Substitutions in a nanobody designed against a Pseudomonas monooxygenase

The starting design was a 125-residue nanobody (VHH) modelled against an antibiotic biosynthesis monooxygenase from Pseudomonas, lying across the target's helices and adjoining strands. All structures and binding outcomes described here were computed rather than measured.

Target sequence: MTIEQHLSCRARPGHEVATGTLLRRLAQVTRRAPGCLGCHLQAPSEATGAWRLTGLWISPEALWAASERPSPWLDELLREHCMTLRASTATLSRDARPAA

Starting design: QVQLQESGGGTVQPGGSLKLSCSAAPEILSRVEAFGWFRQAPGQEREFVAGIILSVGSTYYADSVKGRFTISRDNAMNAVYLQMNSVKAEDTAVYYCAASRLIPGGRFSEESAYWGQGTQVTVSS

This is the structural model for those sequences.
């Protein structure tokens, strides 16, 4: 059962570089995690104002395991640099496969 | 503000059973992907006990409780439960409910999760 992960992070004013650095690190770690099928990070635009990370996981078990790995810099990101954070997951059915 | 509330703690004899409950405010449910139970005994670090991914119902357990404890949820009640069977003295602890985002490297961290206040479970003969 494939899981699609979404993360949206709006940086505190003046923290855009630090936020970007840590989110690029998160994306890199995520891409290497067992069971990750892909991970894409989009920088903020004028329309969004937020960093967006999209991950695709082969199973819920893979995401669970990857979420457990130590990441002390992630607490720093969330506490010190991120003004708002939204996160969600959704299951993908076989009928909802991407067209591409 | 109380966003998660535990209940069901108390005193139980070794070998007995106890069921803990955690209710979540509706706004929490739209922000989290998983629930978990943690426990902390005096002088010990908080440890993971059991977890559940809401979207699929997959469950996960610490080795120390496998086969004895069961995490479950009630979709209609927006509640998560921990059924504790065959309890032992070492299960004595404050039990915390947590609701968490699933961020790689970040589940149930202080910054990625909401935590309840805790409920005491005491196993005594």
């Amino acid at each position: 059962m494939t899981i699609e992960q979404h993360l949206s992070c709006r940086a505190r004013p003046g923290h855009e570089v630090a936020t970007g650095t840590l989110l690029r690190r998160l994306a890199q770690v995520t891409r290497r995690a067992p069971g990750c099928l892909g991970c894409h990070l989009q920088a903020p635009s004028e329309a969004t104002g937020a960093w967006r990370l999209t991950g695709l996981w082969i199973s819920p078990e893979a995401l669970w395991a990857a979420s457990e790995r130590p990441s002390p810099w992630l607490d720093e990101l969330l506490r010190e640099h991120c003004m708002t954070l939204r996160a969600s997951t959704a299951t993908l059915s076989r009928d909802a496969r991407p067209a591409a | 503000q109380v966003q998660l509330q535990e209940s069901g703690g108390g005193t139980v004899q070794p070998g007995g059973s106890l069921k803990l409950s955690c209710s979540a405010a509706p706004e929490i449910l739209s922000r989290v992907e998983a629930f978990g139970w943690f426990r902390q005994a005096p002088g010990q670090e908080r440890e993971f006990v059991a977890g559940i991914i809401l979207s699929v119902g997959s469950t996960y357990y610490a080795d120390s409780v496998k086969g004895r404890f069961t995490i479950s949820r009630d979709n209609a009640m927006n509640a998560v439960y921990l059924q504790m069977n065959s309890v032992k003295a070492e299960d004595t602890a404050v039990y915390y409910c947590a609701a968490s985002r699933l961020i790689p490297g970040g589940r149930f961290s202080e910054e990625s999760a909401y935590w309840g206040q805790g409920t005491q479970v005491t196993v005594s003969s």

Residues are numbered sequentially along each chain, not by an antibody scheme. CDR3 supplied much of the interface: L102, I103 and P104 lay against the target around Q5, L7 and T30, while R107 and E111 formed salt bridges with target E68 and R79. Binder F48, I53 and Y60 gathered around target W64, and E33 in CDR1 hydrogen-bonded to the backbone of target S88 and T89.

The first mutant combined S55→A in CDR2 with P104→W and S112→G in CDR3, and was predicted to bind more strongly than the starting design. Proline had met target Q5, T30 and W57; tryptophan spread across Q5, H6, L7, L26, T30 and L53 to G55, hydrogen-bonding to T30. Positions 55 and 112 remained marginal. The large ring seemed suited to this partly hydrophobic site, but the pose also shifted and no substitution was isolated. This mutant became the current lead.

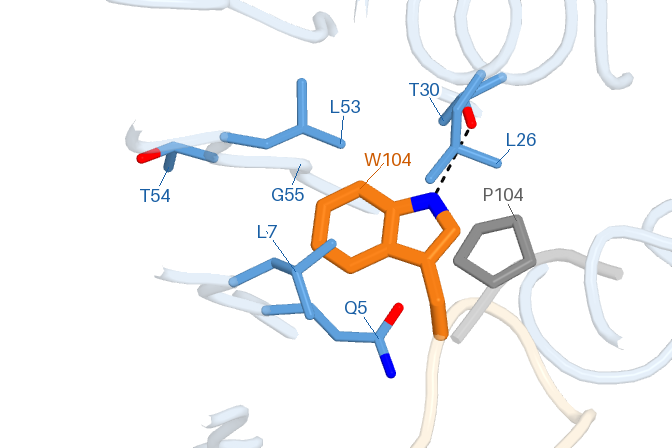
P104→W near target L7, L26 and T30, with the old side chain gray, the new one orange and target residues blue. These views use one predicted model apiece and draw its polar contacts as dashes; the description keeps to bonds found in a majority of the models.

With L102→D in CDR3, the binder was expected to bind far worse than the current lead. Leucine had rested against target L74, L85 and A87, whereas the aspartate mutant could not be placed reliably. Burying a charge among these nonpolar residues was the likely cost.

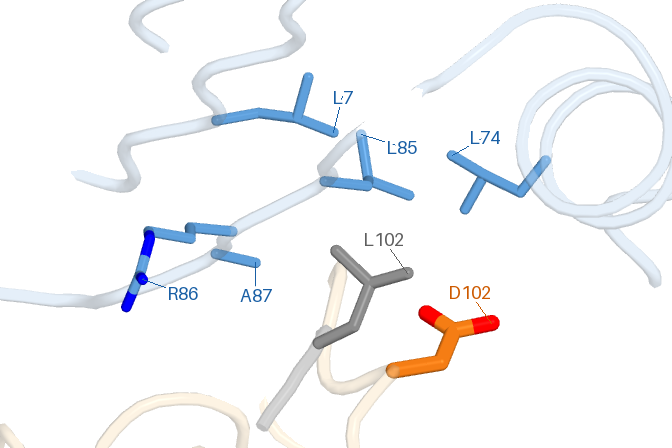
L102→D near target L74, L85 and A87.

When the reversion W104→P was introduced, predicted affinity held about level. Proline touched only target T30, W57 and A66, but the pose shifted and binder S30 and E33 gained hydrogen bonds to target A87 and Q5. These may have compensated, and the tryptophan's broad contact was evidently dispensable. The current lead kept W104.

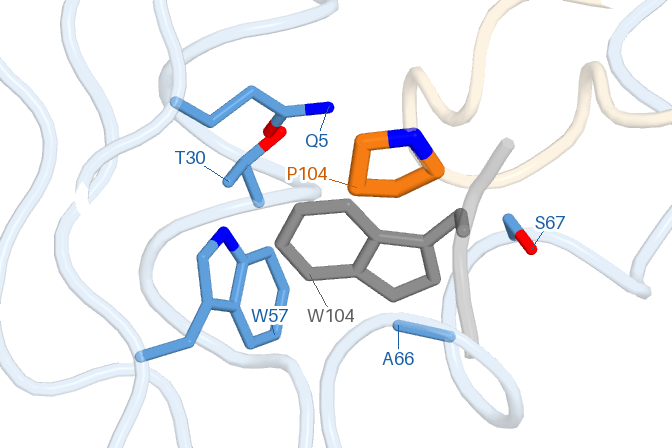
W104→P near target T30, W57 and A66, with the old binder laid onto the new pose.

The mutant carrying G57→S and S58→Y in CDR2 and F108→L in CDR3 probably bound far worse, according to the model, and had no dependable pose. Of the original residues, only S58 had made steady contact, with target P60. Crowding there or a change in loop shape was possible, but the causes could not be separated.

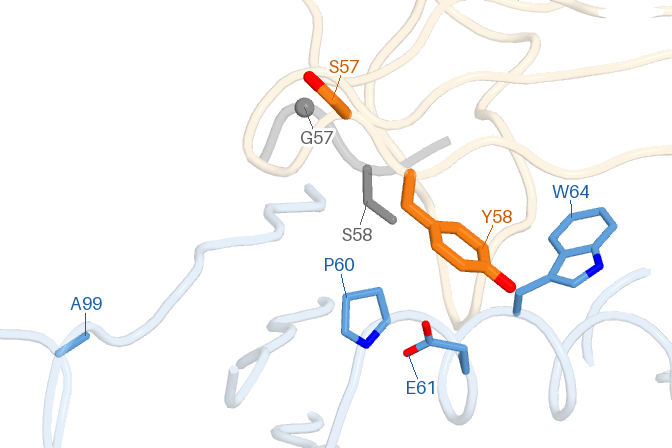
S58→Y and G57→S near target P60, E61 and W64.

With E33→F and E111→K, the binder was predicted to rank far below the current lead, and its placement was uncertain. E33 had hydrogen-bonded to the backbone of target S88 and T89, which a phenyl ring cannot do. E111 had paired with target R79, which lysine would probably repel. Either change could have contributed.

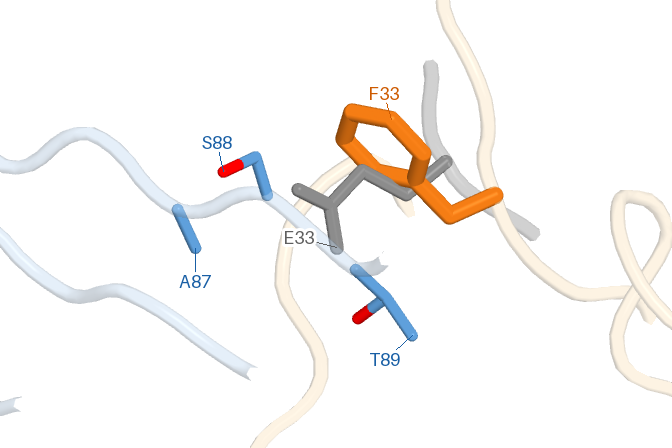
E33→F near target A87, S88 and T89.

Together, E33→S, G106→L and E110→D left the binder about as sticky toward the target in the model. Serine gave up the hydrogen bonds to target S88 and T89, and CDR3 positions 106 and 110 lost backbone bonds to target L63 and D75. In a shifted pose, binder V56 gained target M1 and P60, perhaps offsetting these losses. The substitutions were not kept.

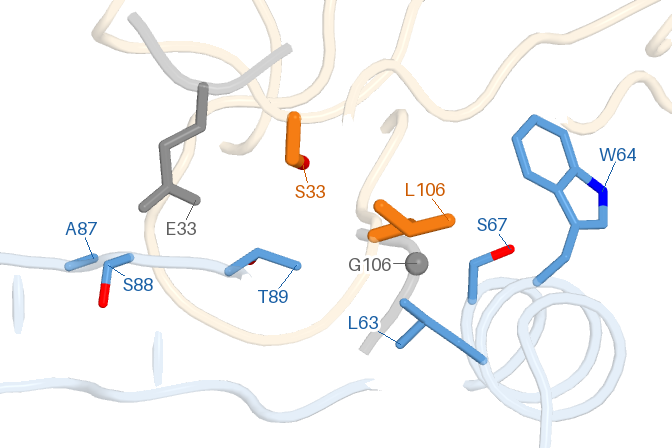
E33→S and G106→L near target L63, S67, S88 and T89.

The L102→V mutant was predicted to bind more strongly and became the current lead. Valine retained the contacts with target L74, L85 and A87 and added L78, while binder E111 also settled against target L78 and R79. Given the aspartate result, the site appeared to favor a nonpolar side chain, with the shorter one perhaps seating the loop more closely.

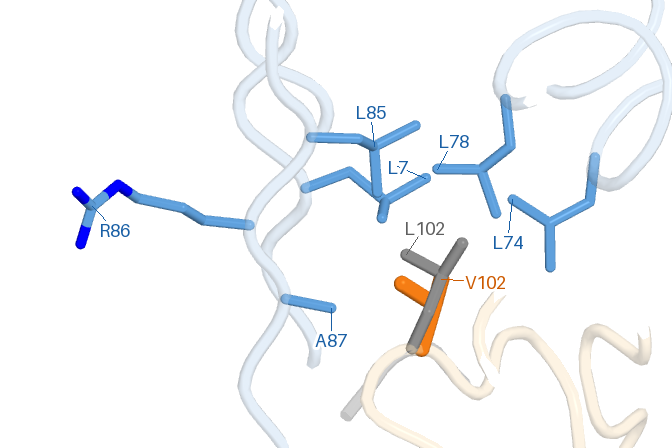
L102→V near target L74, L78, L85 and A87.

Making E33→K and R101→G was expected to weaken binding greatly. Lysine replaced the glutamate's hydrogen bonds to target T89 with one to the A87 backbone, and binder V102 lost its contact with A87. R101, in CDR3, had only grazed the target. Since serine had been tolerated at position 33, the lost bonds seemed an incomplete explanation; the positive charge or a looser CDR3 may have mattered.

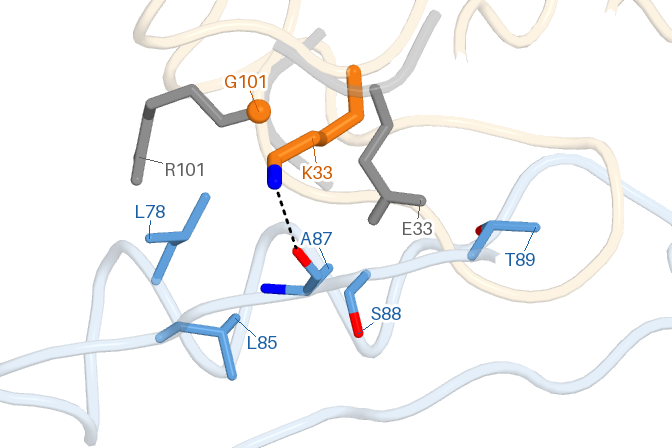
E33→K and R101→G near target L85, A87 and T89.

When I52→W, V56→Y and G106→M were introduced, predicted affinity fell sharply and no reliable complex emerged. In CDR2, V56 had fitted against target I3, T89 and A90, and I52 had brushed W64; G106 had made a backbone bond to target L63. Three larger side chains may have overcrowded the interface, although none could be blamed individually.

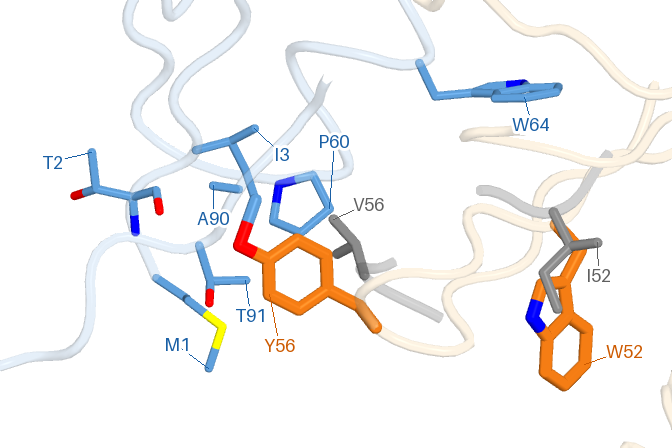
V56→Y and I52→W near target I3, P60, W64 and A90.

The mutant with S58→M and R101→D probably bound worse, as modelled. Methionine still touched target P60 but lacked the serine's hydrogen bond to W64. Aspartate gained a salt bridge with target R86 and a backbone bond with A87, yet binder I53, V56 and V102 each lost a contact. The new charge pair apparently did not make up for these losses.

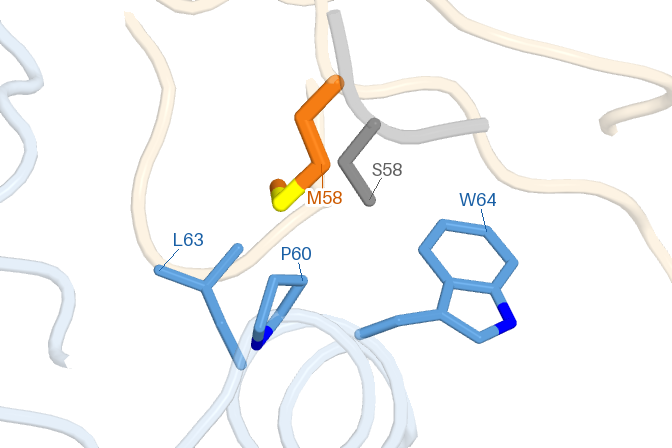
S58→M near target P60, L63 and W64.

With I103→L and E110→Y in CDR3, the binder was predicted to rank alongside the current lead, which was retained. Both positions kept their backbone hydrogen bonds, to target Q5 and D75 respectively, and tyrosine added contact with target P70. Such main-chain bonds depend little on the side chain, which may explain the tolerance.

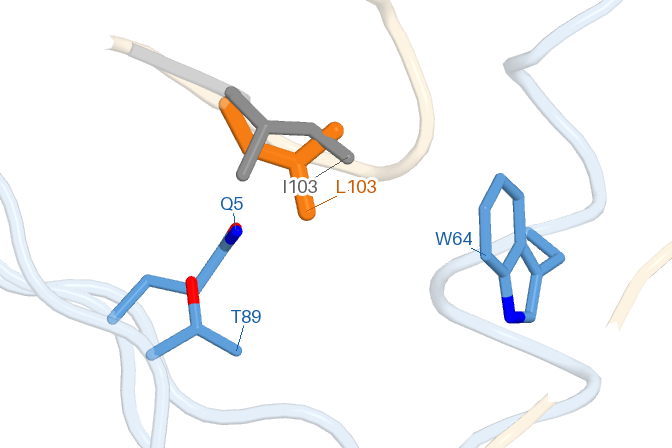
I103→L near target Q5, W64 and T89.

The CDR3 combination V102→P, S109→G and G112→S made the binder far less sticky in the model, leaving its position unresolved. V102 had occupied the hydrophobic patch around target L74, S109 had hydrogen-bonded to target D75, and G112 had been peripheral. Proline may have distorted the backbone, and glycine lacks the serine hydroxyl, but neither effect was isolated.

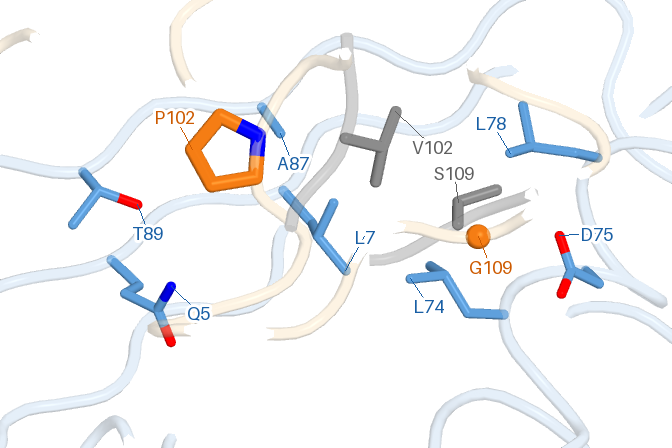
V102→P and S109→G near target L74, D75 and L78, with the mutant laid onto the earlier design's pose.

The CDR2 mutant with I52→F and T59→S was predicted to bind about as strongly as the current lead and was not adopted. Both positions only skimmed target W64, before and after, which probably explained the indifference. Position 52 could evidently accommodate an aromatic ring in this combination.

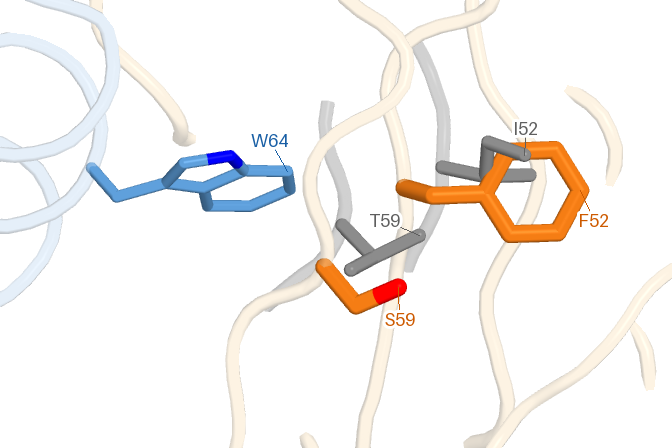
I52→F and T59→S near target W64.

With S58→Y, R101→A and S109→G, binding was expected to be worse. Tyrosine reached target M1, I3, P60 and T91 but lost the hydrogen bond to W64, and binder I53 and V56 lost contacts with target W64 and I3. Glycine gave up the bond to target D75, while position 101 stayed marginal. The ring may simply have displaced its neighbors, though the other substitutions clouded that reading.

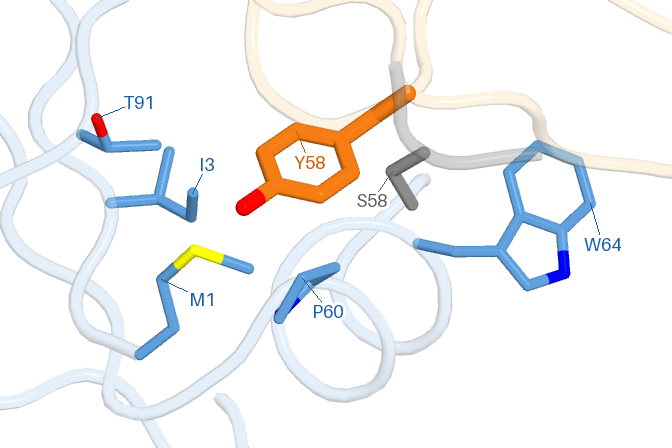
S58→Y near target M1, I3, P60 and T91.

When E33→Q and I103→L were introduced, predicted affinity rose, making this mutant the current lead. Glutamine kept the hydrogen bonds to target T89 and added one to the A87 backbone, plausibly because an amide can both donate and accept along a strand. Leucine kept its backbone bond to target Q5 and gained contact with L63, while binder G105 bonded to target S71. The earlier neutral mutant containing I103→L hinted at a role for glutamine without isolating it.

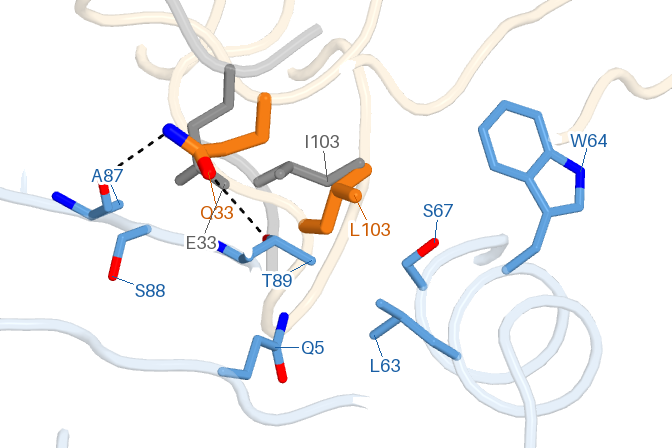
E33→Q and I103→L near target Q5, L63, A87 and T89.

The R107→L mutant in CDR3 probably bound far worse, by the model's estimate. Arginine had lain along target W64, S67 and E68, hydrogen-bonding to the first two. Leucine kept a backbone bond to S67 and touched target S67 and S71, but left W64 and E68. This helical surface appeared to need the reach and hydrogen-bond donors of arginine.

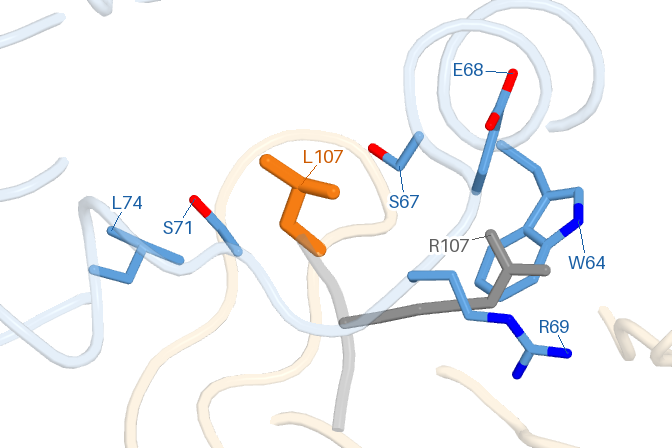
R107→L near target W64, S67, E68 and S71.

With S58→H, the binder was predicted to rank far below the current lead. Histidine pressed against target P60, which serine had only brushed, while binder V56, L103 and G105 lost their interactions with target P60, L63 and S71. Every mutant enlarging position 58 had fared worse, suggesting that bulk here disturbed the wider fit.

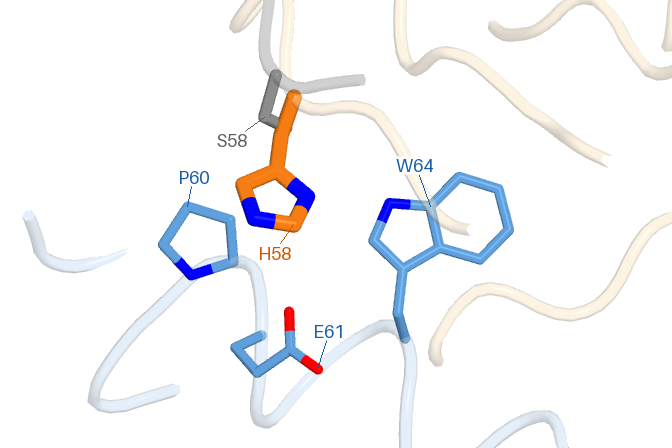
S58→H near target P60, E61 and W64.

The best design overall carried E33→Q, S55→A, L102→V, I103→L, P104→W and S112→G. Its modelled interface was confident, and it was predicted to bind far better than the starting design.

Final design: QVQLQESGGGTVQPGGSLKLSCSAAPEILSRVQAFGWFRQAPGQEREFVAGIILAVGSTYYADSVKGRFTISRDNAMNAVYLQMNSVKAEDTAVYYCAASRVLWGGRFSEEGAYWGQGTQVTVSS

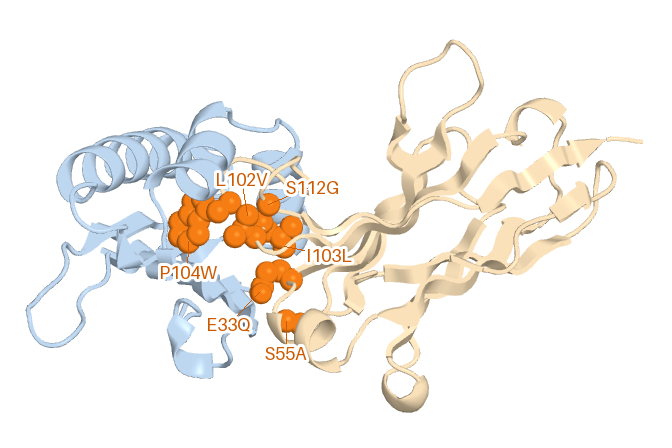
The final complex, with the target pale blue, the binder pale orange and side chains differing from the start shown as orange spheres.

The predictions favored a binder anchored through CDR3, with a compact hydrophobic residue at 102 against target L74 and arginine at 107 along target W64 to E68, the two preferences best supported by single substitutions. Leucine at 103 and tryptophan at 104 fitted around target Q5, although proline served about equally at 104 when tested. S109 and E111 supplied polar partners for target D75 and R79, but were changed only in combinations. Outside CDR3, the favored design placed glutamine at 33 beside target A87 to T89, surrounded target W64 with the nonpolar or aromatic F48, I53 and Y60, and kept position 58 small. The predictions argued against aspartate at 102, leucine at 107 and bulk at 58. Less certainly, they disfavored proline at 102, lysine or phenylalanine at 33, lysine at 111, and the loss of R101 or S109.